# Side-chain preferences at an antibody interface with FliW

A loop methionine lay among the hydrophobic side chains of the site examined on flagellar assembly factor FliW from Microbacteriaceae. The site combined strand residues with the methionine's own loop, an acidic loop and the C-terminal end of the sequence shown.

Target sequence: MTTTVEFLAAPVGLEPLRDFQLSPVDGADHLYALRSLADPDVRLYLLDGMLFPSYAPELTDEQAAELALRSSDDAALYLVVNPSTAQMTVNLLAPIVVNARSGRAAQVILEDKTWSIAAPLSGLI

Starting antibody Fv: VH: QVQLVQSGAEVKKPGASVKVSCKAFGYTGSLDSYHWVRQAPGQGLEWVGWIIPPIGDTNYAQKFQGRVTMTRDTSISTAYMELSRLRSDDTAVYYCARLNVRIGAFDIWGQGTMVTVSS VL: DIQMTQSPSSVSASVGDRVTIACRASESVNSFLNWYQQRPGKAPQLLIYAASNLHSGVPSRFSGSGSGTDFTLTINSLQPEDFATYYCQQYNSSPLTFGGGTKLEIK

This is the structural model for those sequences.
């Protein structure tokens, strides 16, 4: 299912890109491609946060309000995957949060700084 | 269970290219990468690079940058390694291997493809 | 690149012996270290992953230990099928690198 996603502010390092298309990757369960609509060479790979049942981050009230989240059911969590390392890693500190009702999104830096920015997948799944 | 089957032996002249295939049977991994590892006669194992078939991303050892291209055809569950501008020290058995993302190791290997480069 | 040094390069042993193979990394690889067995004319096969975890189907006479830079593969009560070459391999950093191998021969 392909979905348009609009970021409140560009993801870190991708300024000024705010409009993306989120689509599942064929043959890779729970993996999504997040592709810039303005620059098709720019893309991120994301894993569905539900793949990680122990990962239950808390957003601040301000973070939730900026995304117009009415409840936790409105939020879809995605983790940025870095396939260019010797071990495939995910960024647990800065998830991408999408308001499932509106398609508005942000890359949220969590207040709990014990989350790793480069957690190896081999330990998580 | 997953099984990797590689294409047959090749004999090439210096300056030519070779393309080795690696077909996966019973493929189930979503983020598993396919690695190419070579072994010159009587020598140890040398990592060449990897491809992640669903997304097509690749990573090559610096030694092979500019001479190696890894591709895939997901419709037939097959990965390819092409090595160009061959020279005699490229003579080796070339293995494909699956890196199991859950454990970080090569748990499935192809049978190997002998590539011989001689005039 | 992380260089992996194996010792000894070869060892002769008898069935029933205990054999120890060492692998040293040029810088810390934490516990991201695998061991493979390669029989003559065959592809390598995984024995140990993450320094000490026995891969499914591998006999319990194989064990791995170590962390950081110094790692050991131990074979207790050597069997005829264990005469092969053994490689360590780190996956802490790209490029992935292998040790030079240790050839285990029948005495």
């Amino acid at each position: 299912m392909t979905t348009t996603v609009e970021f409140l502010a560009a993801p870190v390092g991708l300024e000024p890109l705010r409009d993306f298309q989120l689509s599942p990757v064929d043959g890779a369960d729970h993996l999504y491609a997040l592709r810039s609509l303005a620059d098709p060479d720019v893309r991120l790979y994301l894993l569905d946060g539900m793949l990680f049942p122990s990962y239950a981050p808390e957003l601040t009230d301000e973070q939730a309000a900026e995304l117009a989240l009415r409840s936790s059911d409105d939020a879809a969590l995605y983790l940025v995957v870095n396939p260019s390392t010797a071990q495939m890693t995910v960024n647990l500190l800065a998830p991408i949060v999408v308001n499932a009702r509106s398609g508005r999104a942000a890359q949220v830096i969590l207040e709990d700084k014990t989350w790793s920015i480069a957690a190896p997948l081999s330990g998580l799944i | 269970q997953v099984q990797l089957v590689q294409s047959g032996a090749e004999v090439k002249k210096p300056g030519a290219s070779v393309k080795v295939s690696c077909k996966a049977f019973g493929y189930t991994g979503s983020l598993d990468s396919y690695h190419w590892v070579r072994q010159a006669p009587g020598q140890g194992l040398e990592w060449v690079g990897w491809i992640i078939p669903p997304i097509g991303d690749t990573n090559y050892a610096q030694k092979f940058q500019g001479r190696v291209t890894m591709t895939r055809d997901t419709s037939i569950s097959t990965a390819y390694m092409e090595l160009s501008r061959l020279r005699s020290d490229d003579t080796a058995v070339y293995y494909c291997a699956r890196l199991n993302v859950r454990i970080g190791a090569f748990d499935i290997w192809g049978q190997g493809t002998m590539v011989t480069v001689s005039s | 690149d992380i260089q992996m040094t194996q010792s000894p390069s070869s060892v002769s042993a008898s069935v029933g012996d205990r054999v120890t193979i060492a692998c040293r990394a040029s810088e810390s690889v934490n516990s991201f270290l695998n061991w493979y067995q390669q029989r003559p004319g065959k592809a390598p096969q995984l024995l140990i992953y993450a320094a000490s975890n026995l891969h499914s189907g591998v006999p319990s006479r194989f064990s791995g230990s170590g962390s950081g830079t110094d790692f050991t593969l131990t074979i207790n009560s050597l069997q005829p099928e264990d005469f092969a070459t053994y490689y360590c391999q780190q996956y802490n950093s790209s490029p992935l690198t292998f040790g030079g191998g240790t050839k285990l021969e029948i005495k």

Structures and outcomes alike were computed, with nothing measured in a laboratory. Binder residues are marked HC (heavy chain) or LC (light chain) and numbered sequentially along each chain.

In the starting model, HC Leu31 rested against target Leu31, Leu47 and Met88. CDR-H2 reached target Ala28, Tyr45, Pro83 and Ser84, CDR-H3 met target Leu121 and Ile125, and the light chain touched target Ala86 and Gln87. Each trial modified the running best, initially the starting design, and was compared with it.

## The loop around target Ala86

Trial 1 mutated HC Trp50 to Gln, and predicted affinity showed no real departure from the running best. In CDR-H2, the tryptophan had lain against target Pro83 and Ser84. Glutamine instead touched target Ala86 and hydrogen-bonded to the backbone of target Thr85 and Ala86. HC Asn59 also gained a hydrogen bond to the backbone of target Ser84, and LC Phe32 shifted from target Gln87 to Pro120. Polar contacts may have compensated for the lost aromatic surface. The mutation was not kept.

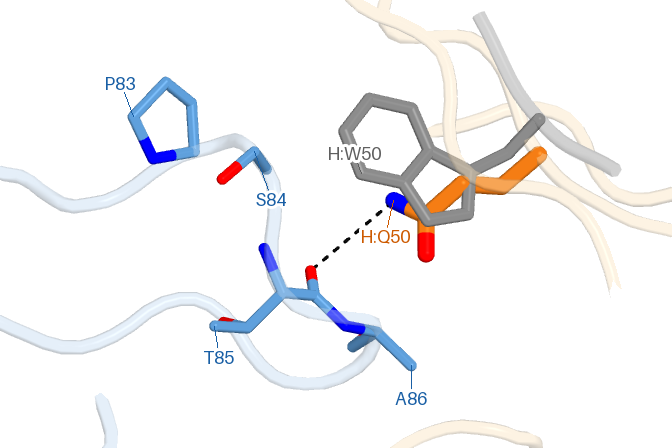
HC Trp50 to Gln is shown with the old side chain in gray, the new one in orange, and target Pro83, Ser84, Thr85 and Ala86 in blue. These views use one predicted model apiece and draw its polar contacts as dashes; the discussion ignores those that don't recur across predictions.

Swapped into the running best in trial 2, LC Ser93 to Thr did not appreciably alter predicted binding. Both side chains only grazed target Ala86 from CDR-L3, so the added methyl group probably had little to engage. Serine was retained.

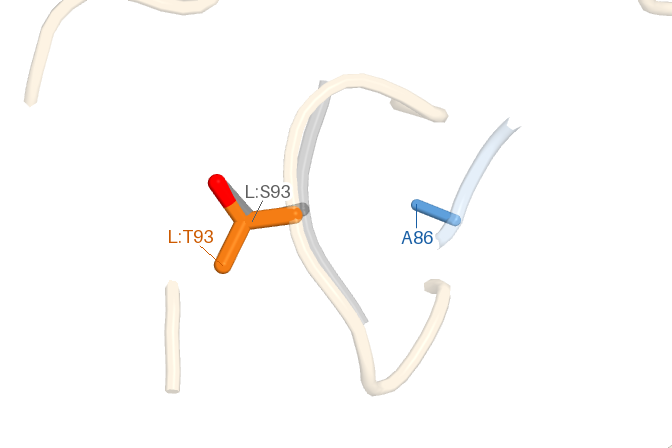
LC Ser93 to Thr is shown beside target Ala86.

## The acidic loop and the C-terminal segment

For HC Pro54 to Thr in trial 3, the computed binding verdict was much worse. The CDR-H2 proline had sat against target Ala28. The variant could not be placed reliably on the target, leaving no new contacts to interpret. Because proline restricts the backbone, its loss may have unsettled the shape of the CDR. Proline stayed.

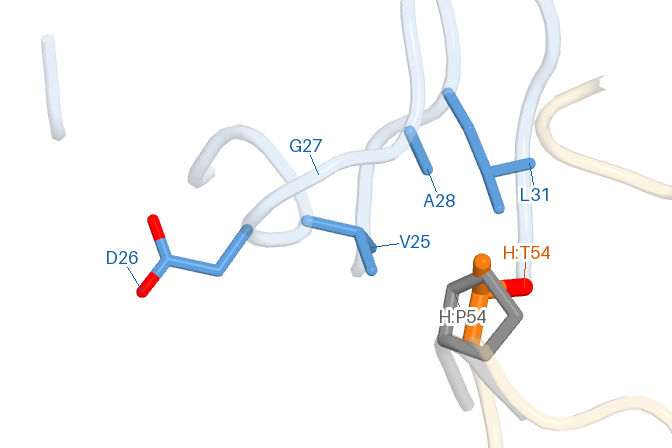
HC Pro54 to Thr is shown with target Val25, Asp26, Gly27, Ala28 and Leu31.

In trial 4, the HC Arg102 to Phe variant seemed, by prediction, to bind far less strongly than the running best. This CDR-H3 arginine had lain along target Ile125 and hydrogen-bonded to its backbone, whereas phenylalanine gave no dependable binding geometry. A rigid, uncharged ring may have been a poor substitute for a flexible cation near the end of the target chain. The mutation was dropped.

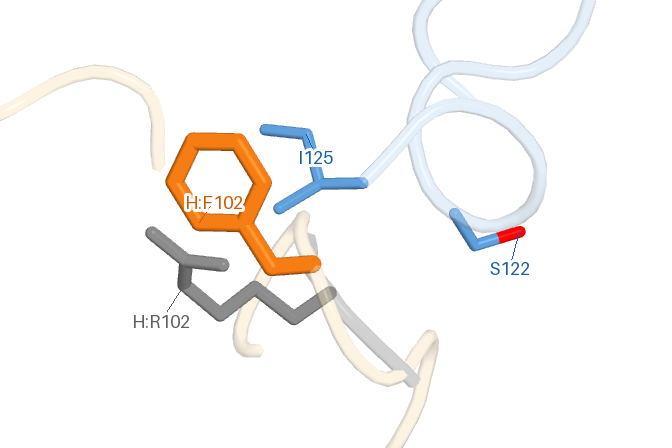
HC Arg102 to Phe is shown with target Ser122 and Ile125.

With HC Val101 to Leu in trial 5, the modelled grip on the target loosened sharply. Valine, also in CDR-H3, had contacted target Leu121, and the variant's position on the target was uncertain. Since both residues are hydrophobic, shape was the likelier cause: leucine is longer and branches farther from the backbone. Valine was kept.

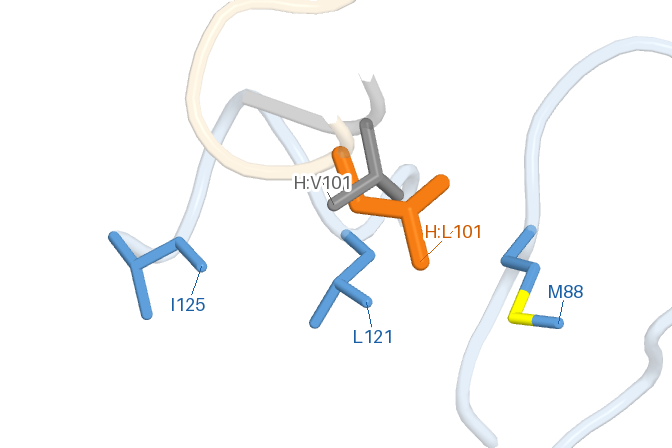
HC Val101 to Leu is shown with target Met88, Leu121 and Ile125.

## The surfaces at target Gln87 and Tyr45

Trial 6 mutated LC Tyr91 to Gly, and predicted affinity declined steeply from the running best. The CDR-L3 tyrosine had leaned on target Gln87, and no trustworthy arrangement emerged with glycine. Removing the side chain altogether may have left a gap or made the loop too mobile. The mutation was not adopted.

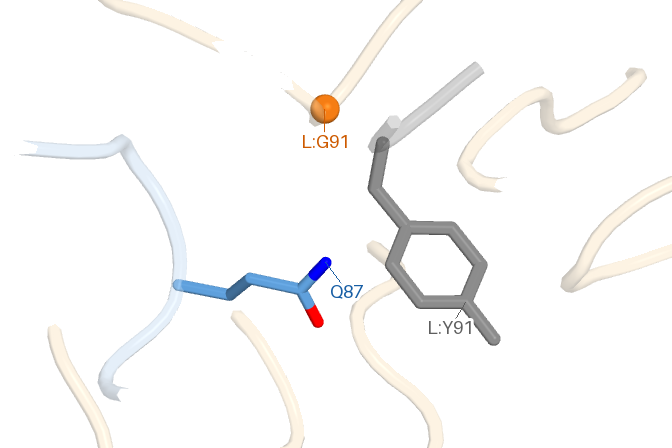
LC Tyr91 to Gly is shown beside target Gln87.

Introduced in trial 7, HC Ile55 to Trp severely impaired predicted binding. The CDR-H2 isoleucine had fitted against target Tyr45, on a strand, and target Pro83. The variant complex was too uncertain to interpret, although the much larger indole plausibly lacked room there. Isoleucine remained.

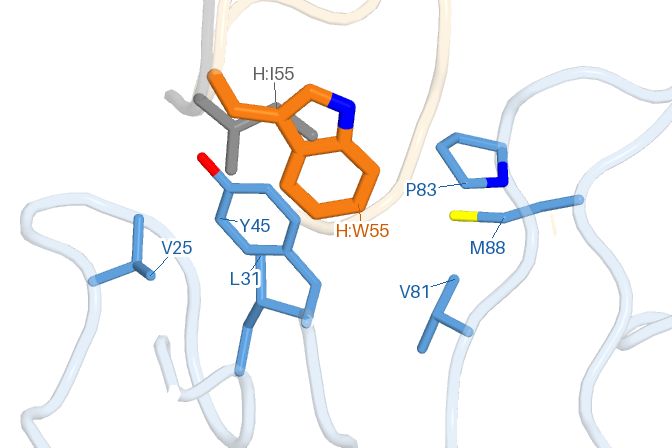
HC Ile55 to Trp is shown with target Val25, Leu31, Tyr45, Val81, Pro83 and Met88.

For LC Tyr91 to Leu in trial 8, the computed binding verdict was an improvement. Leucine preserved the packing against target Gln87 and added a hydrogen bond to it through its own backbone. Elsewhere, HC Asn59 gained a hydrogen bond to the backbone of target Ser84. A medium-sized side chain may have let the main chain approach the glutamine while still supporting the loop. This variant became the running best.

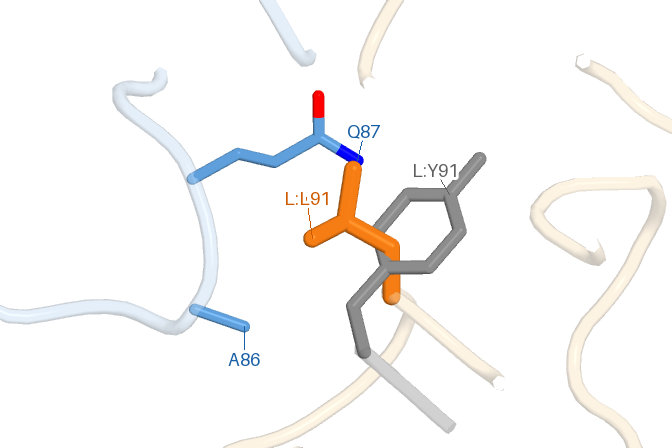
LC Tyr91 to Leu is shown with target Ala86 and Gln87.

## The acidic loop at target Asp29

In trial 9, the HC Gly29 to Arg variant appeared in the model to bind more strongly than the running best. The CDR-H1 glycine had made no consistent contact. Arginine lay against target Gly27 and Asp29, forming a salt bridge and a backbone-to-backbone hydrogen bond with the latter. HC Tyr27 also hydrogen-bonded to target Asp29, while the HC Asn59 bond disappeared. The arginine's reach and positive charge probably suited this acidic loop, and it was carried forward.

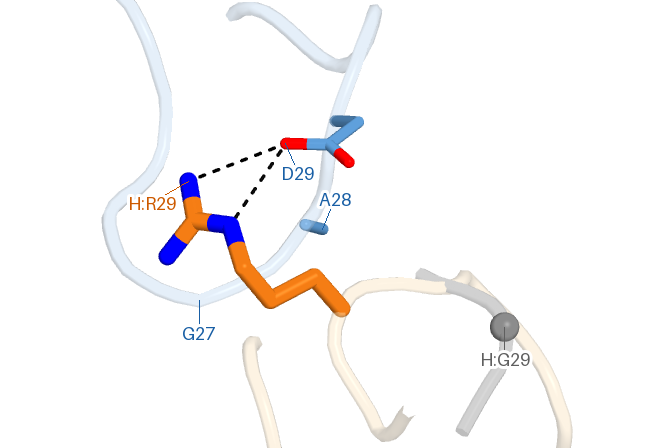
HC Gly29 to Arg is shown with target Gly27, Ala28 and Asp29, with the old binder overlaid on the new pose.

## The loop from target Pro83 to Ala86

With LC Ser94 to Ile in trial 10, the predicted grip tightened. Serine had touched target Ala86 from CDR-L3, and isoleucine extended that contact to target Thr85. HC Trp50 also reached target Thr85, HC Arg29 gained a salt bridge to target Asp26, and the backbones of HC Ser30 and target Gly27 formed a hydrogen bond. HC Tyr27 lost its bond to target Asp29. Broader nonpolar coverage may have helped, though the more distant adjustments could also have contributed. The mutation was kept.

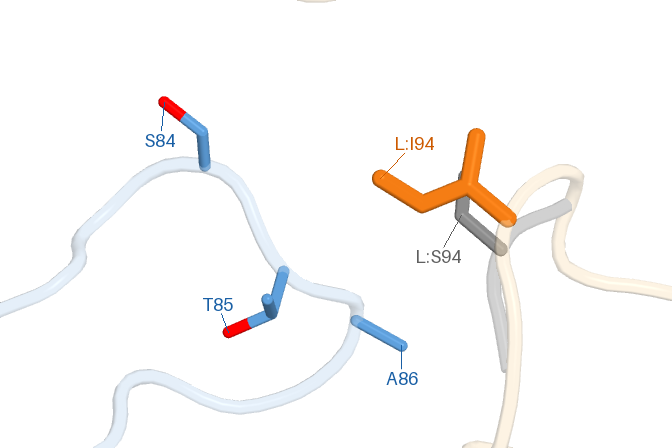
LC Ser94 to Ile is shown with target Ser84, Thr85 and Ala86.

Trial 11 combined HC Asp57 to Glu with HC Leu99 to Asn, and predicted affinity improved over the running best. In CDR-H2, aspartate had only skimmed target Pro83 and Ser84, whereas the longer glutamate hydrogen-bonded to that serine. In CDR-H3, leucine had brushed target Ala86, and asparagine made no lasting contact. Packing was lost between HC Ile52 and target Met88, and between LC Leu91 and target Gln87. The new hydrogen bond offered a possible explanation, but neither mutation was tested alone, so neither could be credited. Both were carried forward.

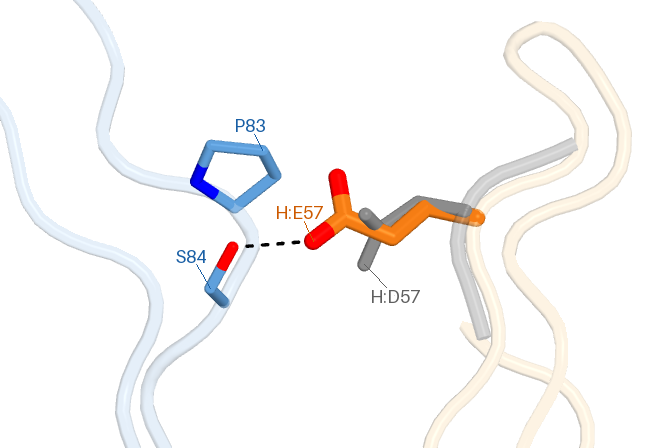
HC Asp57 to Glu is shown with target Pro83 and Ser84.

## The C-terminal segment and the methionine loop

Placed in the running best in trial 12, HC Ile103 to Leu left predicted binding essentially unchanged. Either isomer made only marginal contact with target Ser122 from CDR-H3, which may explain the tolerance. A backbone hydrogen bond between HC Arg102 and target Gly123 was lost at no evident cost. Isoleucine was retained.

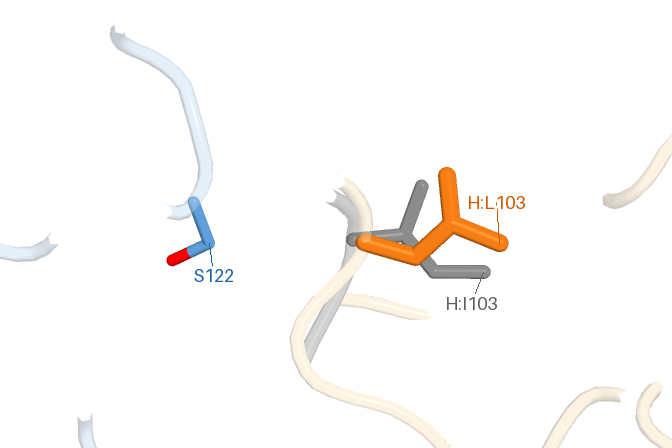
HC Ile103 to Leu is shown beside target Ser122.

For HC Ile52 to Val in trial 13, the computed binding verdict was steady. Isoleucine had contacted target Pro83 from CDR-H2, and valine met target Met88 instead. One hydrophobic contact apparently stood in for another, and the running best did not change.

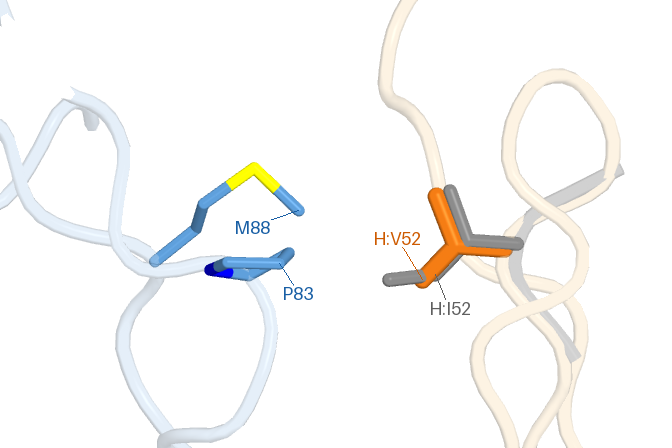
HC Ile52 to Val is shown with target Pro83 and Met88.

In trial 14, the LC Leu91 to Asp variant seemed, as modelled, to bind about as strongly as the running best. Aspartate kept the backbone hydrogen bond to target Gln87 and added a side-chain bond, while HC Val101 lost contact with target Met88. Alongside the glycine and tyrosine results, this suggested that moderate size mattered more here than hydrophobicity. Leucine stayed.

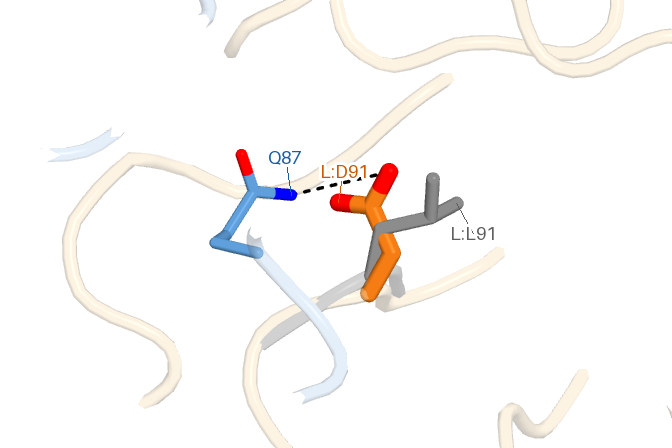
LC Leu91 to Asp is shown beside target Gln87.

With HC Arg102 to Lys in trial 15, the predicted grip neither tightened nor loosened. Lysine preserved the packing against target Ile125 and the backbone bond with target Gly123, but lacked arginine's hydrogen bond to the backbone of target Ile125. That bond therefore looked dispensable, and the phenylalanine result more likely reflected charge or shape. Arginine was retained.

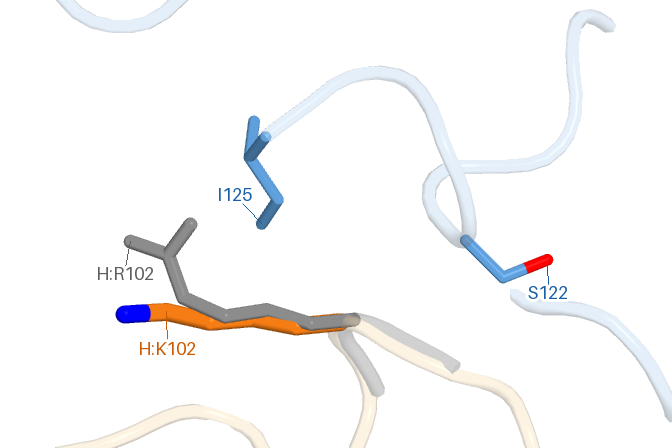
HC Arg102 to Lys is shown with target Ser122 and Ile125.

## The interface as a whole

The best design overall came from trial 11 and carried HC Arg29, HC Glu57, HC Asn99, LC Leu91 and LC Ile94. It ranked far above the starting design in predicted binding, and its interface was modelled with confidence.

Final sequence: VH: QVQLVQSGAEVKKPGASVKVSCKAFGYTRSLDSYHWVRQAPGQGLEWVGWIIPPIGETNYAQKFQGRVTMTRDTSISTAYMELSRLRSDDTAVYYCARNNVRIGAFDIWGQGTMVTVSS VL: DIQMTQSPSSVSASVGDRVTIACRASESVNSFLNWYQQRPGKAPQLLIYAASNLHSGVPSRFSGSGSGTDFTLTINSLQPEDFATYYCQQLNSIPLTFGGGTKLEIK

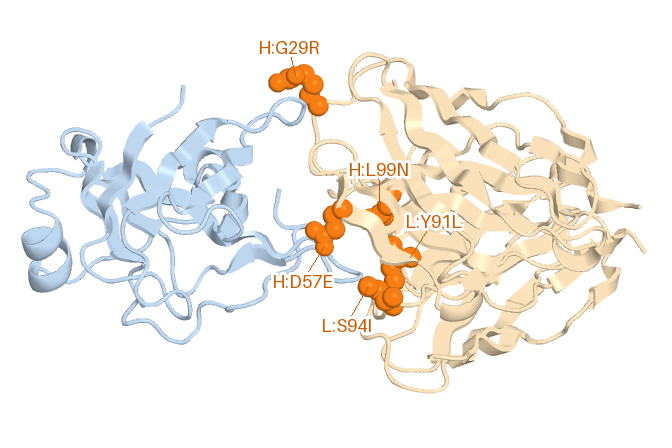
The whole final complex is shown with the target in pale blue, the binder in pale orange and the side chains that differ from the start as orange spheres.

The predictions favored closely fitted nonpolar residues: HC Pro54 against target Gly27 and Ala28, HC Ile55 against target Tyr45 and Pro83, and HC Val101 against target Met88 and Leu121. HC Leu31 also contacted this hydrophobic surface but was never varied. Around these, the predictions favored arginine at HC 29 facing the acidic loop, arginine or lysine at HC 102, a medium-sized residue at LC 91 beside target Gln87, and isoleucine at LC 94 over target Thr85 and Ala86. HC Glu57 and HC Asn99 were supported only as a pair, while HC 50, HC 52, HC 103 and LC 93 each tolerated the one alternative tried. The changes to avoid, by prediction, were threonine in place of the proline at HC 54, added bulk at HC 55 or HC 101, an aromatic ring at HC 102, and loss of the side chain at LC 91.